Design review: a nanobody against a TonB C-terminal domain-containing protein

The target is a TonB C-terminal domain-containing protein from Alphaproteobacteria, possibly one domain of a longer chain, and the binder is a nanobody.

Target sequence: MRKGHALVGLAVLTTAVRGAAAQTPQLPLNTLNEVSAALRACWVPPPIDQSRAGMQITVQMSFRRNGELFGHPRITFESAGASDDERLAYRVAVAKMIKRCAPLPFSNALGNALAGRPFTIRLIDHRKLREAGNVP

Starting binder sequence: QVQLVESGGGLVQPGGSLRLSCAASRSVSSMITVGWYRQAPGKERESVASHLIGAPARYADSVKGRFTISRDNAKNTVYLQMNSLKPEDTAVYYCTTWDLRLNSESWGQGTQVTVSS

Predicted complex (target, then binder):
Amino acid sequence: MRKGHALVGLAVLTTAVRGAAAQTPQLPLNTLNEVSAALRACWVPPPIDQSRAGMQITVQMSFRRNGELFGHPRITFESAGASDDERLAYRVAVAKMIKRCAPLPFSNALGNALAGRPFTIRLIDHRKLREAGNVP
Amino acid sequence: QVQLVESGGGLVQPGGSLRLSCAASRSVSSMITVGWYRQAPGKERESVASHLIGAPARYADSVKGRFTISRDNAKNTVYLQMNSLKPEDTAVYYCTTWDLRLNSESWGQGTQVTVSS
Repeated sequence: MRKGHALVGLAVLTTAVRGAAAQTPQLPLNTLNEVSAALRACWVPPPIDQSRAGMQITVQMSFRRNGELFGHPRITFESAGASDDERLAYRVAVAKMIKRCAPLPFSNALGNALAGRPFTIRLIDHRKLREAGNVP
Repeated sequence: QVQLVESGGGLVQPGGSLRLSCAASRSVSSMITVGWYRQAPGKERESVASHLIGAPARYADSVKGRFTISRDNAKNTVYLQMNSLKPEDTAVYYCTTWDLRLNSESWGQGTQVTVSS
């Protein structure tokens, strides 16, 4: 009795082997400026309807020698006049930035120098500044 | 402030298992980072396990493969499952969280784990 052997063909979704696709090599980070640039590349501000023009948020973090987040991030500055909802939206965006970027690919020398020490980055949402500046 | 209360510690023989619980006064699904630390007598407090929401959990090399951190949103609780316990795991274990809305970290008072034959 043949029973729909065509369904066996669907198991050929061996395209799930994309996990075997070459992992993109990450260039080691050697300097604090490179750490900042790497984190900013992961930074995505909140959705527009939750955002505030020119919002700034400063985050202090620590990393393990291997670039993993160590401890909790701390928000040390948020733009004056930001509402509670705006502050929360930007704090969520910071959490997502860390998730996208950690672990950072520290060189051995940078990891040894930076491990456990506070690192601070200021993030700015530039998007609505252009819209506000274009008001006729 | 988030209040955190650890429980589930105790005396256990080498090779045994314990599950630590950390009951939180706010929803654990909104806590961005949670972690377990331990401090043995005369030693510095050290990270054991951590979990950034939405990311894989991370573990100290000394406990990797034996310990598992998890969250239960329905019970507002963070867990540390500890298997294949060794005498060097003897310590006070602390739960810690960072609360987005309060922009603050919180720590429990700790629970003692003793592994001895």

Every structure and every outcome below is computed from predicted models; none has been measured. Residues are numbered sequentially along each chain as shown, not by an antibody scheme.

The site on the target has three parts. One is a helical face with a greasy stripe (L88, V92, A95, I98) bordered by the basic residues R91 and K99. The second is a loop running from R64 to P73, which holds E68, L69, F70 and H72. The third is a short strand with R74 and I75. In the starting model, the binder's CDR2 covers the end of the helix and part of the loop: L52 lies against I98 and K99, and R58 forms a salt bridge with E68. CDR3 does the rest. T96 and W98 sit on H72, L100 lies on the helix, N103 reaches I75 and R91, and E105 forms a salt bridge with R74. From CDR1, I32 touches A95 and T33 hydrogen-bonds to H72.

The first trial is R58N, in CDR2. The interface of R58N against the target is predicted to score about the same as that of the running best, so the starting design stays in place. In the starting model, R58 packs against the target's E68 and pairs with its charge. N58 is shorter and neutral, and only grazes E68. The lost salt bridge seems to cost little here, perhaps because it sits among charged side chains that can also interact with water.

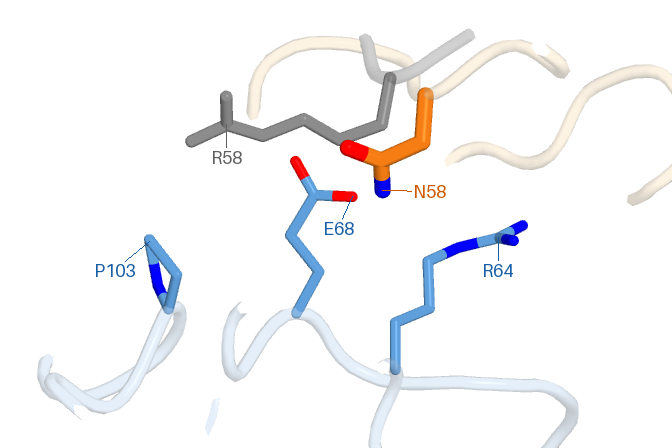
Close-up of R58N, with the old side chain in gray, the new one in orange and the target's R64, E68 and P103 in blue. Only one of the repeated predictions is pictured each time, with dashes for its possible hydrogen bonds; some don't hold up in repeat predictions, and the text doesn't count them.

The next trial makes two substitutions together, R58N again and W98Y in CDR3. The R58N, W98Y variant is predicted to gain affinity, a plain improvement, and it becomes the running best. W98 packs on the target's H72, P73 and I75 and hydrogen-bonds to the backbone of P73. Y98 packs on H72, P73 and R74, and its side chain bonds to the backbone of I75 instead. N58 now packs on E68. Since R58N alone makes almost no difference, the gain probably depends on W98Y, but W98Y is not tried alone. Tyrosine keeps an aromatic face for H72 and P73 while offering a hydroxyl, which may suit this partly polar edge.

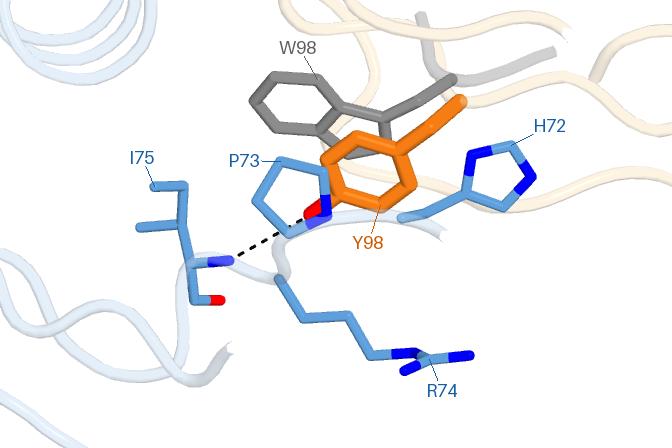
Close-up of W98Y with the target's H72, P73, R74 and I75.

N103W, in CDR3, is the following trial. Introducing N103W into the binder is predicted to decrease its affinity for the target by a large margin, and it is not carried forward. In the running best, the side chain of N103 hydrogen-bonds to the backbone of the target's I75 and packs on R91. With W103, the model no longer settles on a trustworthy arrangement, so there are no new contacts to read. Tryptophan is much bulkier than asparagine and cannot replace its amide, which may be why the position does not tolerate it.

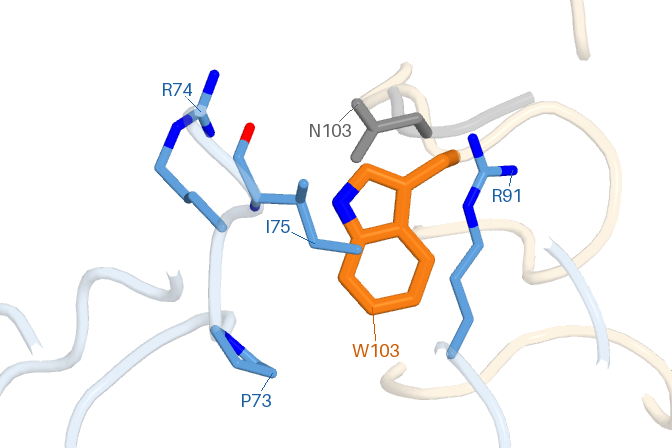
Close-up of N103W with the target's P73, I75, R74 and R91.

T96G follows, at the start of CDR3. On this prediction, T96G would make binding much weaker, and the running best stands. T96 hydrogen-bonds to the target's H72 and packs on it. Glycine has no side chain to do either, and the predicted complex loses its definition. The likely reason is simply that lost contact, perhaps along with the extra flexibility glycine gives the loop.

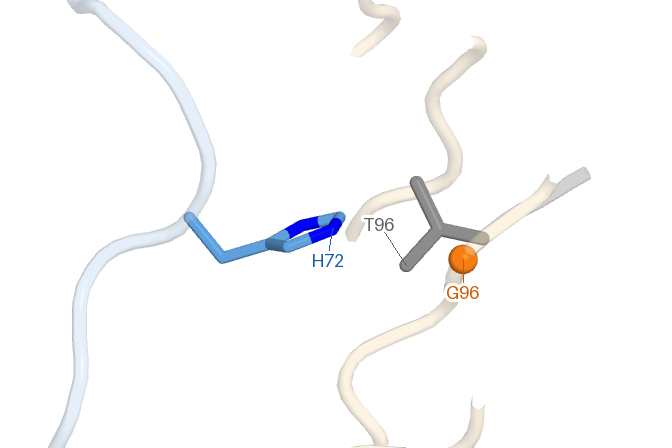
Close-up of T96G with the target's H72.

The next trial pairs L52I in CDR2 with Y98D in CDR3. Honestly, the L52I, Y98D mutant looks like a big step backward in the prediction, and it is dropped. L52 packs on the target's I98 and K99, while Y98 packs on H72, P73 and R74 and bonds to the backbone of I75. Neither new residue has a reliably modelled position. Y98D removes an aromatic ring from a spot that uses one, which may contribute, but the pair cannot be separated, so L52I should not be judged from this trial.

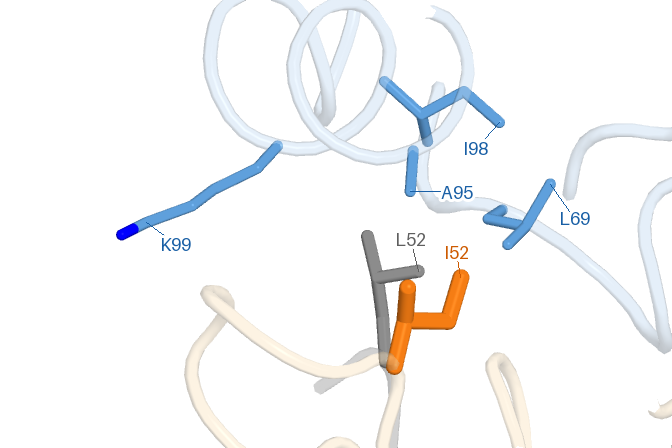
Close-up of L52I, laid onto the earlier design's pose, with the target's L69, A95, I98 and K99.

A55L, also in CDR2, comes next. Relative to the running best, A55L is predicted to make the binder a better binder of the target, and it is carried forward. A55 hardly reaches the target's K99, whereas L55 packs against it. Neighboring contacts shift too: S50 now packs on F70 and bonds to the backbone of G71, and the backbone of I53 bonds to K99, while T33 no longer packs on H72. A larger nonpolar side chain probably helps by covering the long aliphatic part of the lysine.

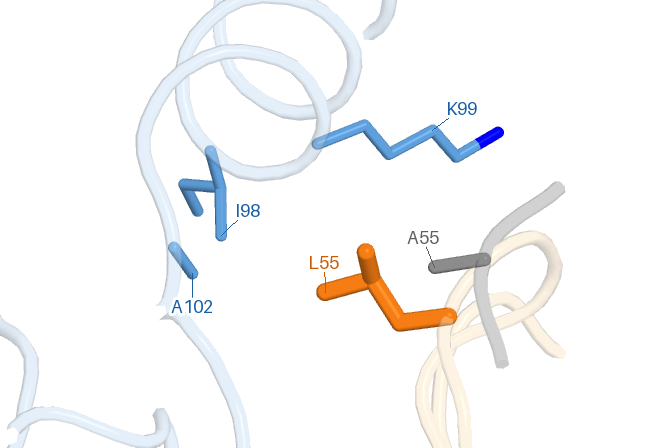
Close-up of A55L with the target's I98, K99 and A102.

L52R returns to CDR2. The interface of L52R against the target is predicted to score far worse than that of the running best, which is kept. L52 packs on the target's I98 and K99. With R52, no dependable placement emerges. Arginine brings a positive charge to a place where the target offers a nonpolar isoleucine and a positively charged lysine, a poor match on both counts.

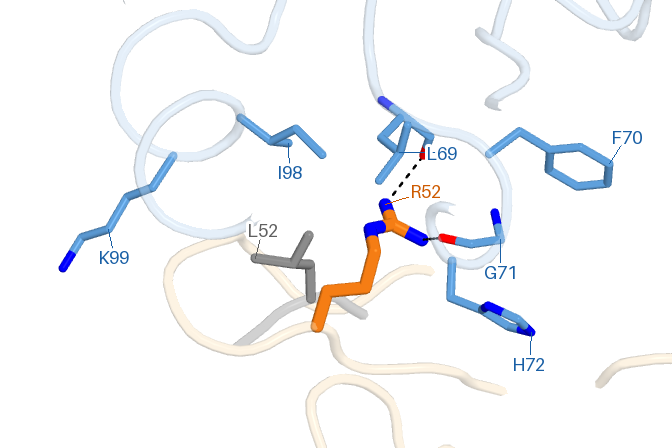
Close-up of L52R with the target's L69, F70, G71, H72, I98 and K99.

L102A is in CDR3. The L102A variant of the binder is predicted to lose a great deal of affinity, and it goes no further. The contacts do not explain this at the position itself, because both L102 and A102 only brush the target's R91. The changes lie elsewhere: S50 loses F70 and G71, and the backbone of I53 loses K99, while T33 regains packing on H72 and Y98 regains R74 and the backbone of I75. L102 may matter more for supporting the loop than for touching the target, but that is a guess.

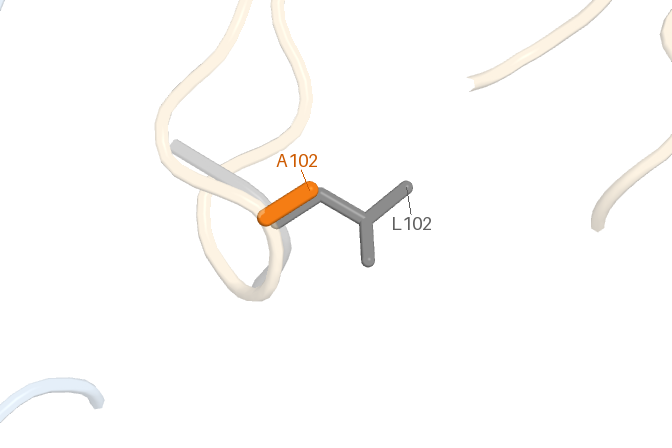
Close-up of L102A, with no target residue close enough to be drawn.

L52F is the next substitution in CDR2. Introducing L52F into the binder is predicted to increase its affinity for the target, and the variant becomes the running best. L52 packs on the target's I98 and K99; F52 keeps both and adds A95. The backbone bond from I53 to K99 disappears. The larger aromatic side chain probably pays for that by covering more of the nonpolar helix face.

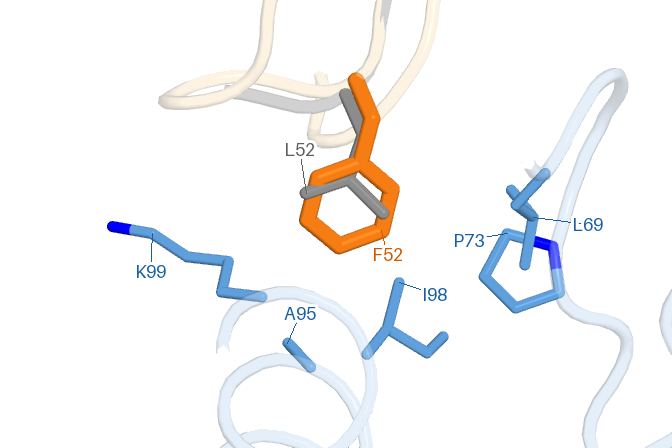
Close-up of L52F with the target's L69, P73, A95, I98 and K99.

N103D revisits CDR3. On this prediction, N103D would make binding much weaker, so N103 stays. N103 bonds to the backbone of the target's I75 and packs on I75 and R91. D103 is nearly the same size, yet its model yields no reliable contacts. Swapping a neutral amide for a charged carboxylate may upset the bond at I75, and the nearby positive charge of R91 evidently does not make up for it.

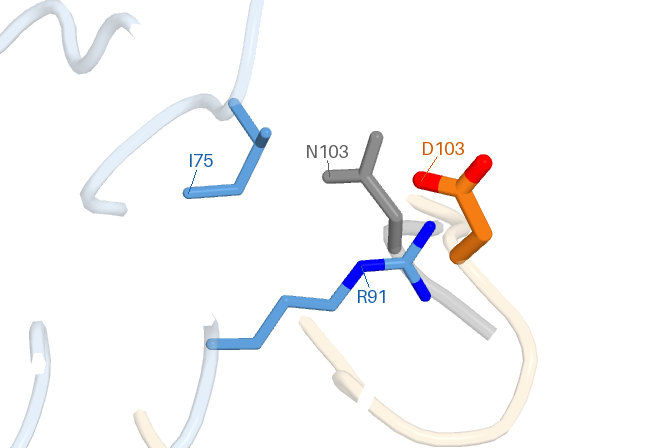
Close-up of N103D, laid onto the earlier design's pose, with the target's I75 and R91.

L102V is a smaller change at a CDR3 position already seen. Honestly, the L102V mutant looks like a large step backward in the prediction, and the running best is unchanged. L102 makes only slight contact with the target's R91, and V102 has no position that can be trusted. As with L102A, the contacts do not account for the size of the loss; the loop may need leucine's particular shape.

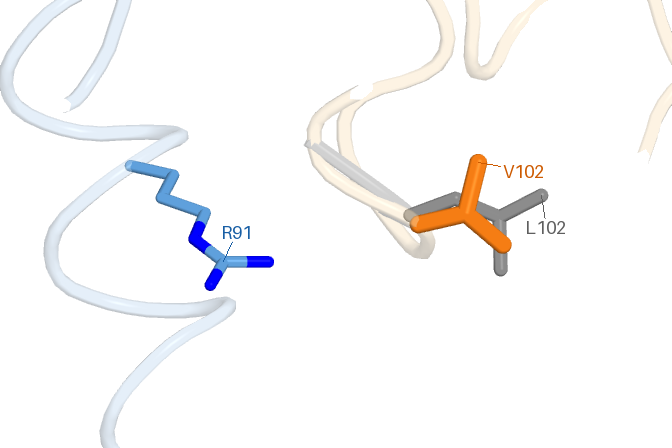
Close-up of L102V with the target's R91.

S50T is at the edge of CDR2. Relative to the running best, S50T is predicted to make the binder an equivalent binder of the target, so S50 is retained. S50 packs on the target's F70 and bonds to the backbone of G71. T50 keeps both and also packs on G71, while Y98 loses its bond to the backbone of P73. Threonine keeps the hydroxyl and adds only a methyl group, so a small net effect is reasonable.

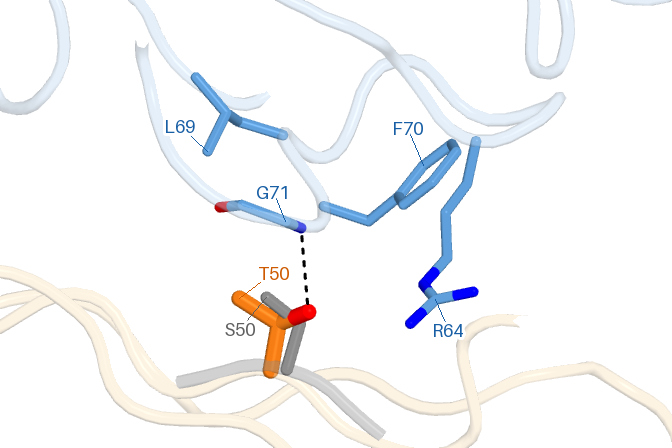
Close-up of S50T with the target's R64, L69, F70 and G71.

N58E tests an acid in CDR2. The interface of N58E against the target is predicted to score far worse than that of the running best, and the substitution is not kept. By this stage N58 bonds to the target's R64 and to the backbone of L69, and packs on E68. E58 gives no settled model. Repulsion between two acids, E58 and E68, is a plausible cause, although R64 is also close by.

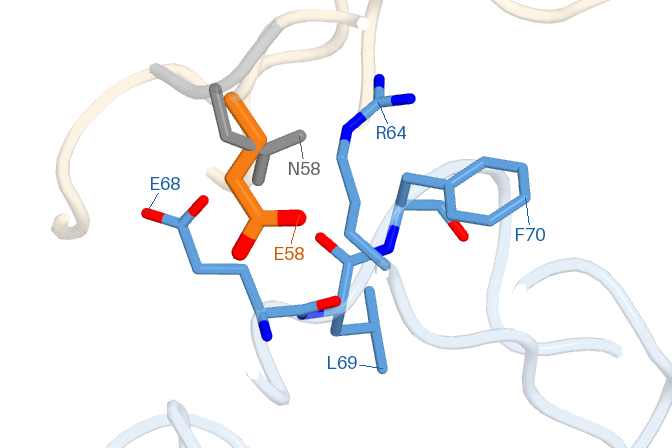
Close-up of N58E, laid onto the earlier design's pose, with the target's R64, E68, L69 and F70.

The next trial combines N58R, which restores the original residue in CDR2, with E105Y in CDR3. The N58R, E105Y variant of the binder is predicted to lose much affinity, and it is set aside. N58 holds the contacts just described, while E105 packs on the target's H72 and forms a salt bridge with R74. Neither replacement is placed with any certainty. Tyrosine cannot form that salt bridge, which may be part of the loss, but the trial does not show which substitution does the damage.

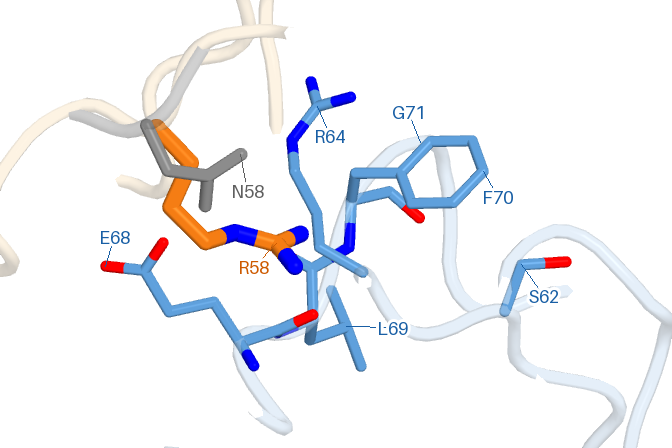
Close-up of N58R, laid onto the earlier design's pose, with the target's S62, R64, E68, L69, F70 and G71.

Y98E is in CDR3. Introducing Y98E into the binder is predicted to decrease its affinity for the target sharply, and the running best stays. Y98 packs on the target's H72 and P73 and bonds to the backbone of P73. E98 instead forms a salt bridge with R74, and the whole binder takes up a different pose. One new charge pair apparently does not replace the aromatic packing.

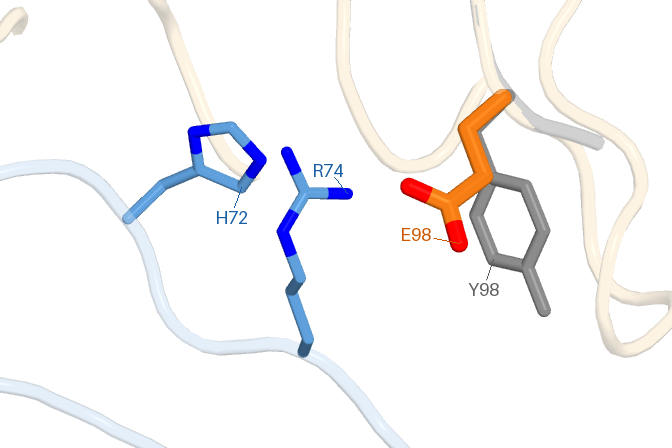
Close-up of Y98E, with the old binder laid onto the new pose, and the target's H72 and R74.

The best design overall is therefore the one that carries R58N, W98Y, A55L and L52F, and it is predicted to be far better than the starting binder.

Final binder sequence: QVQLVESGGGLVQPGGSLRLSCAASRSVSSMITVGWYRQAPGKERESVASHFIGLPANYADSVKGRFTISRDNAKNTVYLQMNSLKPEDTAVYYCTTYDLRLNSESWGQGTQVTVSS

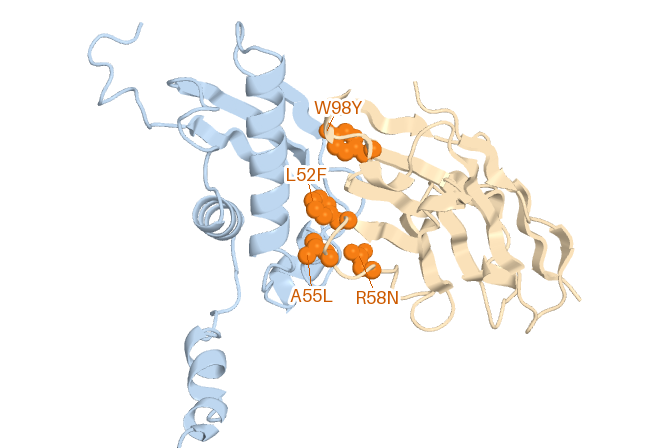
The whole final complex, with the target in pale blue, the binder in pale orange and the side chains that differ from the start as orange spheres.

What this target wants, as far as the predictions go, is a binder that is nonpolar over the helix and precise around the loop and strand. At position 52 they favor a large nonpolar side chain, with phenylalanine ahead of leucine, against A95, I98 and K99; arginine is strongly disfavored, and isoleucine is untested alone. At 55, leucine over K99 beats alanine. At 58, a neutral asparagine suits the mix of R64, E68 and the L69 backbone. Arginine is about equal in the original setting and uncertain later, and glutamate is best avoided. At 98, tyrosine fits H72 and P73, and glutamate does not; aspartate fails only alongside another change. T96 and N103 look worth keeping, since every replacement tried there is predicted to be much worse. E105 has a sensible partner in R74, but its value is not isolated. Position 50 accepts serine or threonine. Finally, L102 deserves caution: it hardly touches the target, yet both smaller replacements are predicted to be costly.